Mutations in a nanobody designed against an Anaerolineae DUF2283 protein

Target, a DUF2283 domain-containing protein from an Anaerolineae bacterium: MTPYTHDYHRDADILEVFFADEEATAAVHLTPDIVLHFRAEDGRAISLIFNNFSHLARPDEYGPRAFRLEAEQWPEPLRAVVWRILTSAPANEWLVISSYYPPRVRRAIPLAAVRPVHVPAAL

Starting nanobody (VHH): DVQLVESGGGLVQPGGSLRLSCAASESIVRRSAMAWYRQGPGEQRELVAVITSRANPYYADSVKGRFTISRDNAKNMVYLLMSNLRPEDTAVYYCNRGSDGPWGQGTQVTVSS

The two are predicted to dock like this:
Amino acid sequence: MTPYTHDYHRDADILEVFFADEEATAAVHLTPDIVLHFRAEDGRAISLIFNNFSHLARPDEYGPRAFRLEAEQWPEPLRAVVWRILTSAPANEWLVISSYYPPRVRRAIPLAAVRPVHVPAAL
Amino acid sequence: DVQLVESGGGLVQPGGSLRLSCAASESIVRRSAMAWYRQGPGEQRELVAVITSRANPYYADSVKGRFTISRDNAKNMVYLLMSNLRPEDTAVYYCNRGSDGPWGQGTQVTVSS
């Protein structure tokens, strides 16, 4: 059984990663450029879509490019299941989640990055 | 491989609407992003819109808010609803899985008073 496949549209710079061959019942924009499709009822990840993928995945001169997860904009009833998906297989095989603690902000800012092992394979 | 046939073009006045259709020969379109491109007279082919296999749409800035891409995977169809058409939208419109050929004959859209 193949765990997943992907489709990259070069002209649009859009990557779609397929985790399951089922219909999603929910979708959440993790960031403006990244959409997670999943089944809200059981928390099954269906697909992950990256707009601007080459930019998101390319390390800059300071290291791997991380981007802020805008969890405050996710529908509140879905936040817990989305976090569970992001921290579990298969989604955590594509995204690594971390935290940033700015000096003047009292709470952590959640960050994500595309795992480098997938960048050459996707392109 | 997959054959794609465009239809629905025609002559329309500025401000008018048209709906283009793209018929795919095989279900492979269900698992791929599909796109509409256009090529105006003497111009290079340009991307107009993309729809992912999960039906998330993306648009070029020049058409955003006026065009709507959609798909019907049960019928192996991709659509482009064009509204508020302008003379600069005049082009041959092509449906394709990517920027690589082969390209079909396309469907002509002419926006003229």

The site comprised target strands bearing Thr5, Asp7, His9, Ile14, Glu16, Phe18, His37, Ser47, Ile49 and Asn51, and loops at Arg10–Ala12 and Asp21–Glu22. Nanobody CDR1, CDR3 and framework residues lay along the target's Asp7–Ala12 stretch, while CDR2 reached across the neighboring strands.

All structures and effects on binding were computed, and none was measured in a laboratory. Numbering is sequential along each chain and follows no antibody scheme. Each nanobody mutant was compared with its parent, the best design up to that point.

(1) Ser53Gly/Tyr58Ile changed CDR2, where Ser53 had hydrogen-bonded to target Glu16 and touched Phe18, and Tyr58 had rested on target Ile14 and Asn51. Here the mutations sharply lowered predicted binding, and the parent was kept. No reliable complex emerged. Isoleucine may have lacked the ring's reach, although the two effects could not be separated.

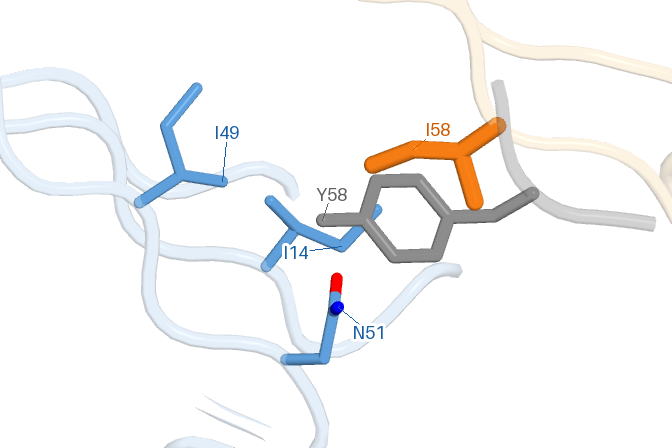
Tyr58Ile near target Ile14, Ile49 and Asn51, with the old side chain gray, the new one orange and target residues blue. Dashes in these pictures mark polar contacts in a single prediction; the text counts only contacts that most of the models share.

(2) Val50Leu/Tyr58Gln replaced the same tyrosine and a CDR2 valine that lay against target His9, Ala12 and Ile14. With these mutations, the nanobody was predicted to rank far below the parent, which was retained. Its placement was uncertain. Crowding by leucine or loss of the aromatic surface could have been responsible.

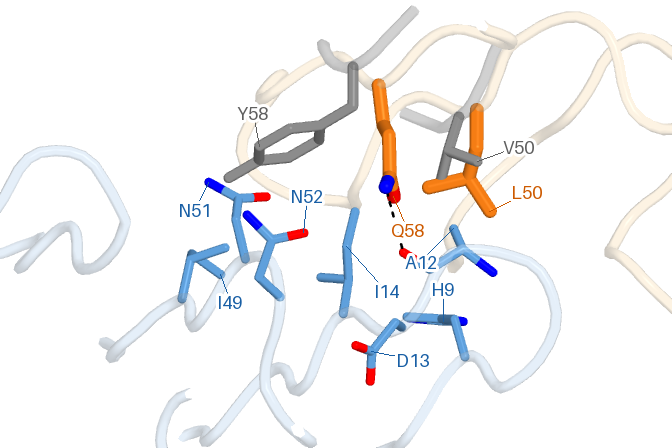
Val50Leu/Tyr58Gln near target His9, Ala12, Ile14 and Asn51.

(3) Tyr58Asp alone removed the ring covering target Ile14 and Asn51. Set against the parent, this mutant was a weaker predicted binder and was dropped. No dependable contacts could be assigned, but a short, charged side chain probably made a poor cover for the nonpolar Ile14.

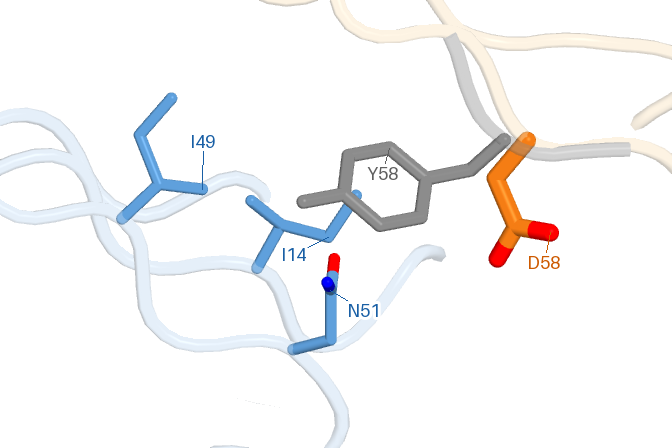
Tyr58Asp near target Ile14, Ile49 and Asn51.

(4) Gly98Leu/Ser99Asp altered CDR3, where Gly98 had grazed target His9 and Ser99 had hydrogen-bonded to target Arg10 and Asp11. The prediction was greatly reduced binding, so the parent stood. The complex could not be modelled with confidence. Repulsion between the new aspartate and target Asp11 was plausible, as was crowding by leucine.

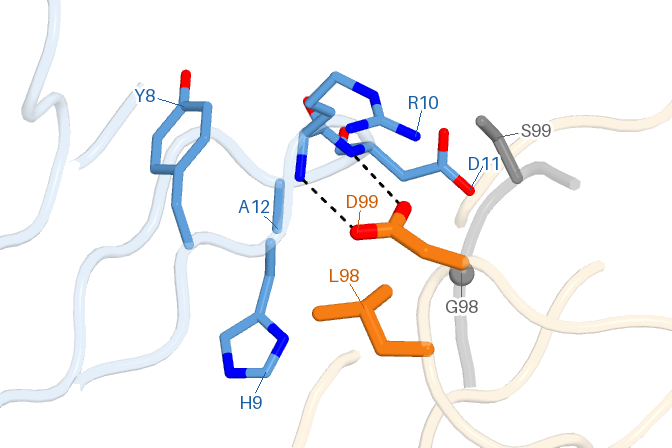
Gly98Leu/Ser99Asp near target His9, Arg10 and Asp11.

(5) Ser53Gly/Gly98Asn removed the serine side chain beside target Glu16 and Phe18 and added an amide near target His9. On taking these mutations, the nanobody was expected to engage the target better, and it became the parent. Gly53 kept the backbone hydrogen bond to Glu16, while Asn98 only brushed target His9, Arg10 and Asp11. Nanobody Thr52 gained a hydrogen bond to Glu16, and both it and Arg54 settled against that residue, although Val50 left target Ile14. Glycine may have let CDR2 sit closer, but neither mutation was tested alone.

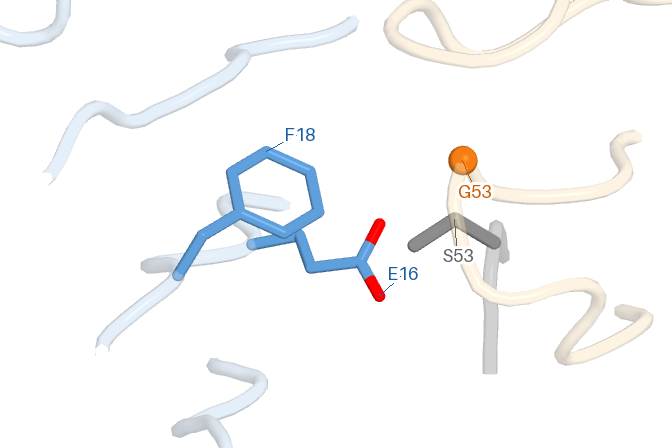
Ser53Gly near target Glu16 and Phe18.

(6) Val50Ile/Arg54Lys changed two CDR2 residues. Val50 had touched target His9. Arg54 had lain along target Glu16, Phe18 and Asp21, hydrogen-bonding to Glu16 through its own backbone and to the target backbone at Ala20 and Glu22. Here modelled binding fell steeply, and the parent was kept. No trustworthy arrangement was found. As in mutant 2, position 50 had been enlarged, suggesting limited room there, though lysine may also have contributed.

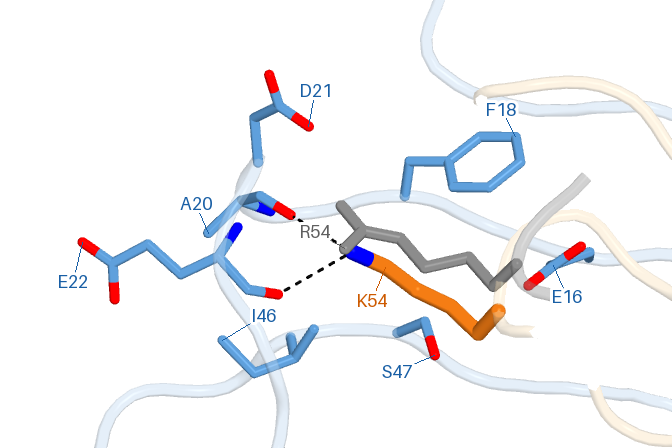
Arg54Lys near target Glu16, Phe18, Ala20, Asp21 and Glu22.

(7) Arg54Gln/Tyr58Lys replaced that arginine and the tyrosine over target Ile14 and Asn51. With this pair, the nanobody was predicted to rank alongside the parent, which stayed in place. Gln54 kept the backbone bond to target Glu16 and touched His37. Lys58 lay on target Ile14 and hydrogen-bonded to the Ala12 backbone. Nanobody Thr52 shifted from Glu16 to Ile14. Lysine's long hydrocarbon stem apparently supplied some of the ring's cover, so an aromatic residue was not essential in this combination.

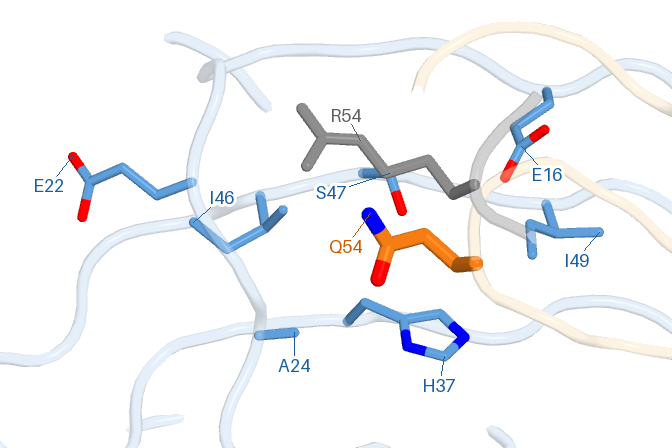
Arg54Gln near target Glu16, Glu22 and His37.

(8) Arg31Phe/Arg54Ser replaced a CDR1 arginine that only skimmed target Asp7 and Phe18, along with the CDR2 arginine reaching target Ala20–Glu22. Relative to the parent, the mutant was a stronger predicted binder and was carried forward. Phe31 packed against target Thr5, Phe18 and Asp21. Ser54 kept the backbone bond to target Glu16, added hydrogen bonds to Glu16 and Ser47, and touched His37, while nanobody Thr52 lost its hold on Glu16. Both the aromatic packing and the short hydroxyl seemed well suited to their surroundings, and either could have produced the gain.

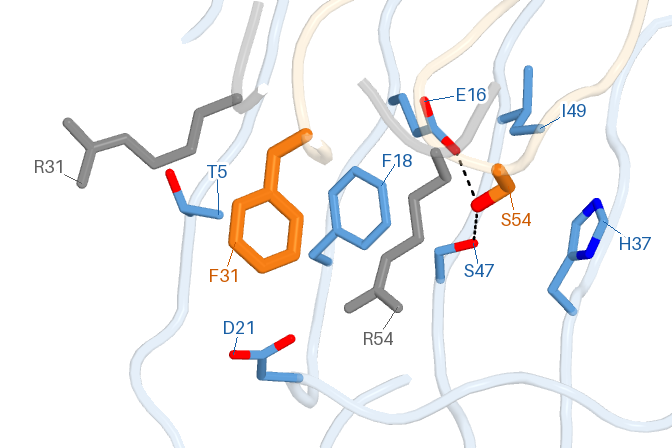
Arg31Phe/Arg54Ser near target Thr5, Glu16, Phe18, Asp21, His37 and Ser47.

(9) Ala35Asn/Asn98Gly enlarged a CDR1 residue at the edge of target His9 and reverted a CDR3 residue in light contact with target His9 and Asp11. The calculation indicated much poorer binding, and the mutant was discarded. Its position on the target was unresolved. Since the starting design had accommodated Gly98, crowding at position 35 was the likelier cause, though unproven.

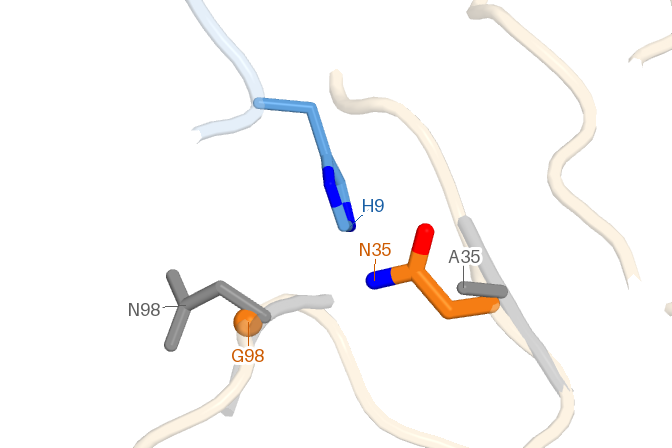
Ala35Asn/Asn98Gly laid onto the parent's structure near target His9.

(10) Gly53Asn restored a side chain where glycine had hydrogen-bonded through its backbone to target Glu16. With this change, engagement was expected to be severely impaired, and the parent was retained. No credible complex was obtained. Serine had fitted in the starting design, so the space beside target Glu16 and Phe18 probably admitted only very small residues.

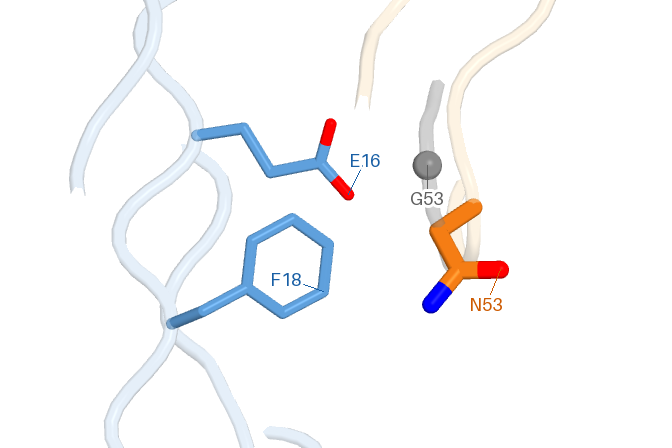
Gly53Asn near target Glu16 and Phe18.

(11) Ser32Pro/Gly53Phe changed a CDR1 serine that just reached target Asp7 and the glycine bonded to target Glu16. Here predicted binding dropped heavily, leaving the parent in place. The docking was unreliable. The result agreed with a size limit at position 53, although proline could also have distorted CDR1.

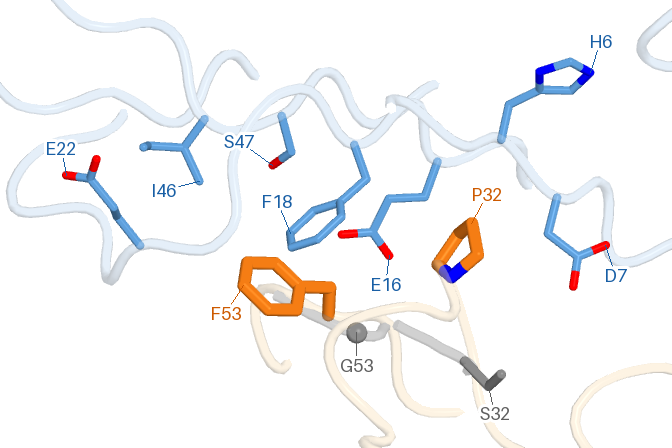
Ser32Pro/Gly53Phe near target Asp7, Glu16 and Phe18.

(12) Ala33Ile enlarged a CDR1 residue that touched target His9 and made a backbone hydrogen bond to target Asp7. With isoleucine, the nanobody was predicted to rank above the parent and replaced it. Ile33 kept that bond and packed against target Asp7, His9, Ile14 and Glu16. Nanobody Ala35 closed on target His9 and Ser99 on Asp11, whereas Val50 and Arg97 lost contacts with His9, and Tyr58 lost one with target Ile49. The branched side chain probably filled space that alanine had left open, a benefit attributable to this mutation alone.

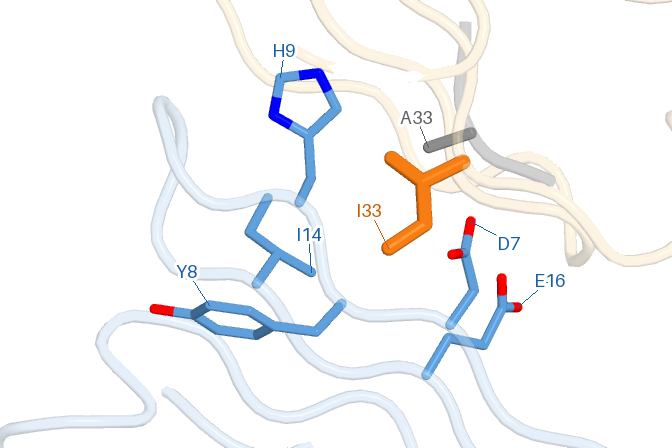
Ala33Ile near target Asp7, His9, Ile14 and Glu16.

(13) Gly101Ala added a methyl group to a CDR3 residue with no consistent target contact. Compared with the parent, the mutant was an equivalent predicted binder and was not adopted. Ala101 likewise stayed clear of the target, which presumably explained the neutral result, though nanobody Ser99 slipped off target Asp11.

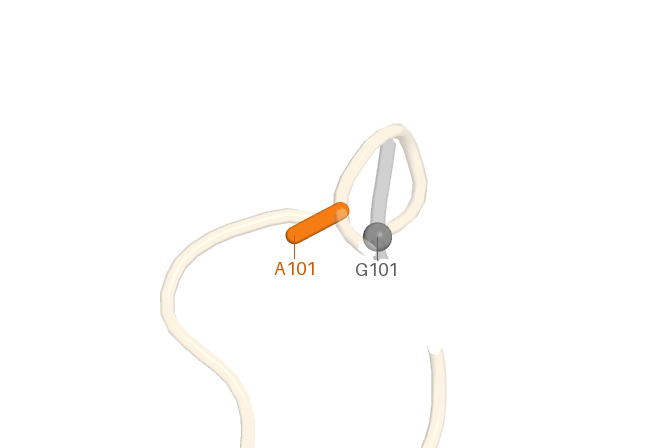
Gly101Ala, with no target residue close enough to be drawn.

(14) Ser32Thr/Ser99Arg changed the serines that grazed target Asp7 and rested on target Asp11, respectively. The prediction showed essentially unchanged binding, and the parent was kept. Thr32 remained peripheral, Arg99 formed a salt bridge with Asp11, and nanobody Arg97 regained its backbone bond to target His9. The charge pair may have repaid little more than the cost of shedding water.

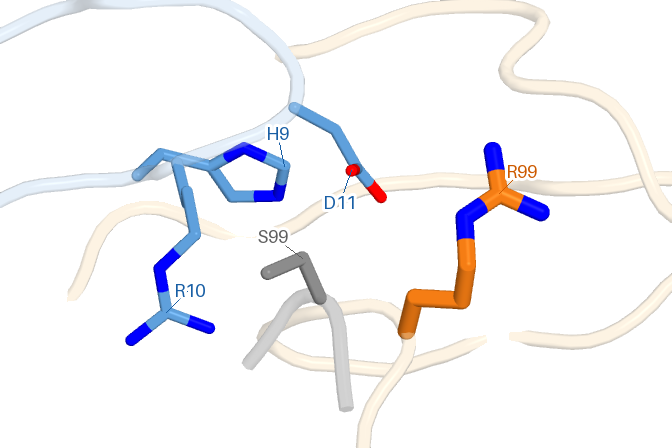
Ser99Arg near target His9, Arg10 and Asp11.

(15) Ile33Lys/Ala35His replaced the isoleucine seated among target Asp7, His9, Ile14 and Glu16 and the alanine against His9. On taking these mutations, the nanobody was expected to engage far more weakly, so the parent stood. No convincing bound structure resulted. Despite the nearby target acids, lysine may have fitted this packed space poorly, and histidine may have crowded position 35, as suspected for asparagine.

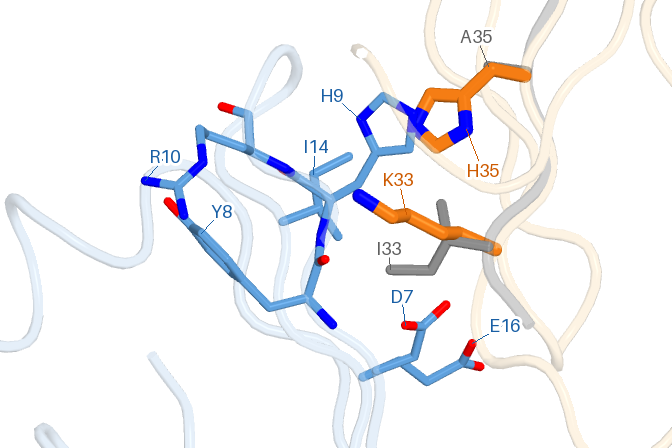
Ile33Lys/Ala35His laid onto the parent's structure near target Asp7, His9, Ile14 and Glu16.

(16) Ser99Arg/Gly101Ala combined changes to the serine on target Asp11 and the glycine outside the interface. Here computed binding held steady, and the parent was retained. Arg99 again paired with Asp11, and Ala101 made no lasting contact. Nanobody Arg97 bonded to target His9 through its backbone, while Asn98 touched His9 and hydrogen-bonded to the target Arg10 backbone. These added contacts did not explain the unchanged ranking.

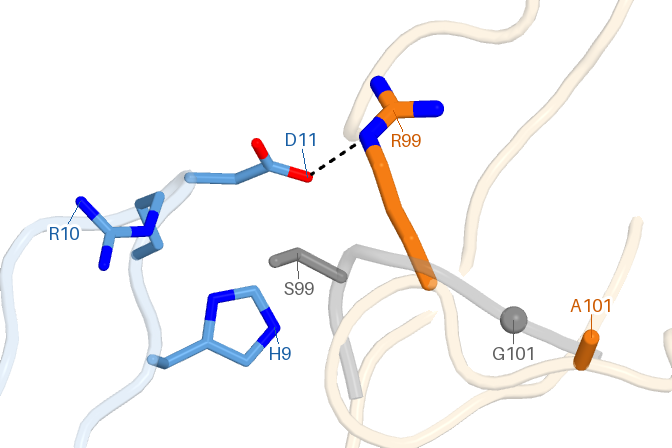
Ser99Arg/Gly101Ala near target His9, Arg10 and Asp11.

The best design was mutant 12, carrying Arg31Phe/Ala33Ile/Ser53Gly/Arg54Ser/Gly98Asn. It was predicted to bind far better than the starting nanobody, with moderate confidence in its interface.

Final nanobody: DVQLVESGGGLVQPGGSLRLSCAASESIVRFSIMAWYRQGPGEQRELVAVITGSANPYYADSVKGRFTISRDNAKNMVYLLMSNLRPEDTAVYYCNRNSDGPWGQGTQVTVSS

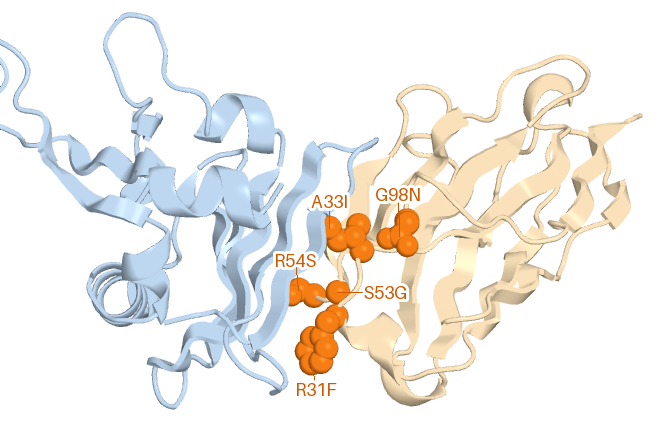
The final complex, with the target pale blue, the nanobody pale orange and side chains differing from the start as orange spheres.

Overall, the predictions favored nonpolar packing in CDR1: a branched residue at position 33 between target His9 and Ile14, the only gain traced to a single mutation, and an aromatic residue at 31 against target Phe18. In CDR2, they favored glycine at 53 and serine at 54, both backbone-bonded to target Glu16, and a side chain at 58 long enough to cover target Ile14, such as tyrosine or possibly lysine. Supporting contacts came from nanobody Arg30 with target Asp21, Tyr37 and Leu47 with the target His9–Ala12 stretch, and Thr52 and Asn56 with target Ile49, Asn56 also bonding to His37.

The predictions disfavored asparagine or bulkier residues at 53 and aspartate at 58. On the weaker evidence of paired mutations, they also argued against enlarging Ala35 or Val50, proline at 32, lysine at 33 or 54, and Gly98Leu/Ser99Asp. A salt bridge from position 99 to target Asp11 brought no predicted advantage, so close fit along the strands appeared more valuable than added charge.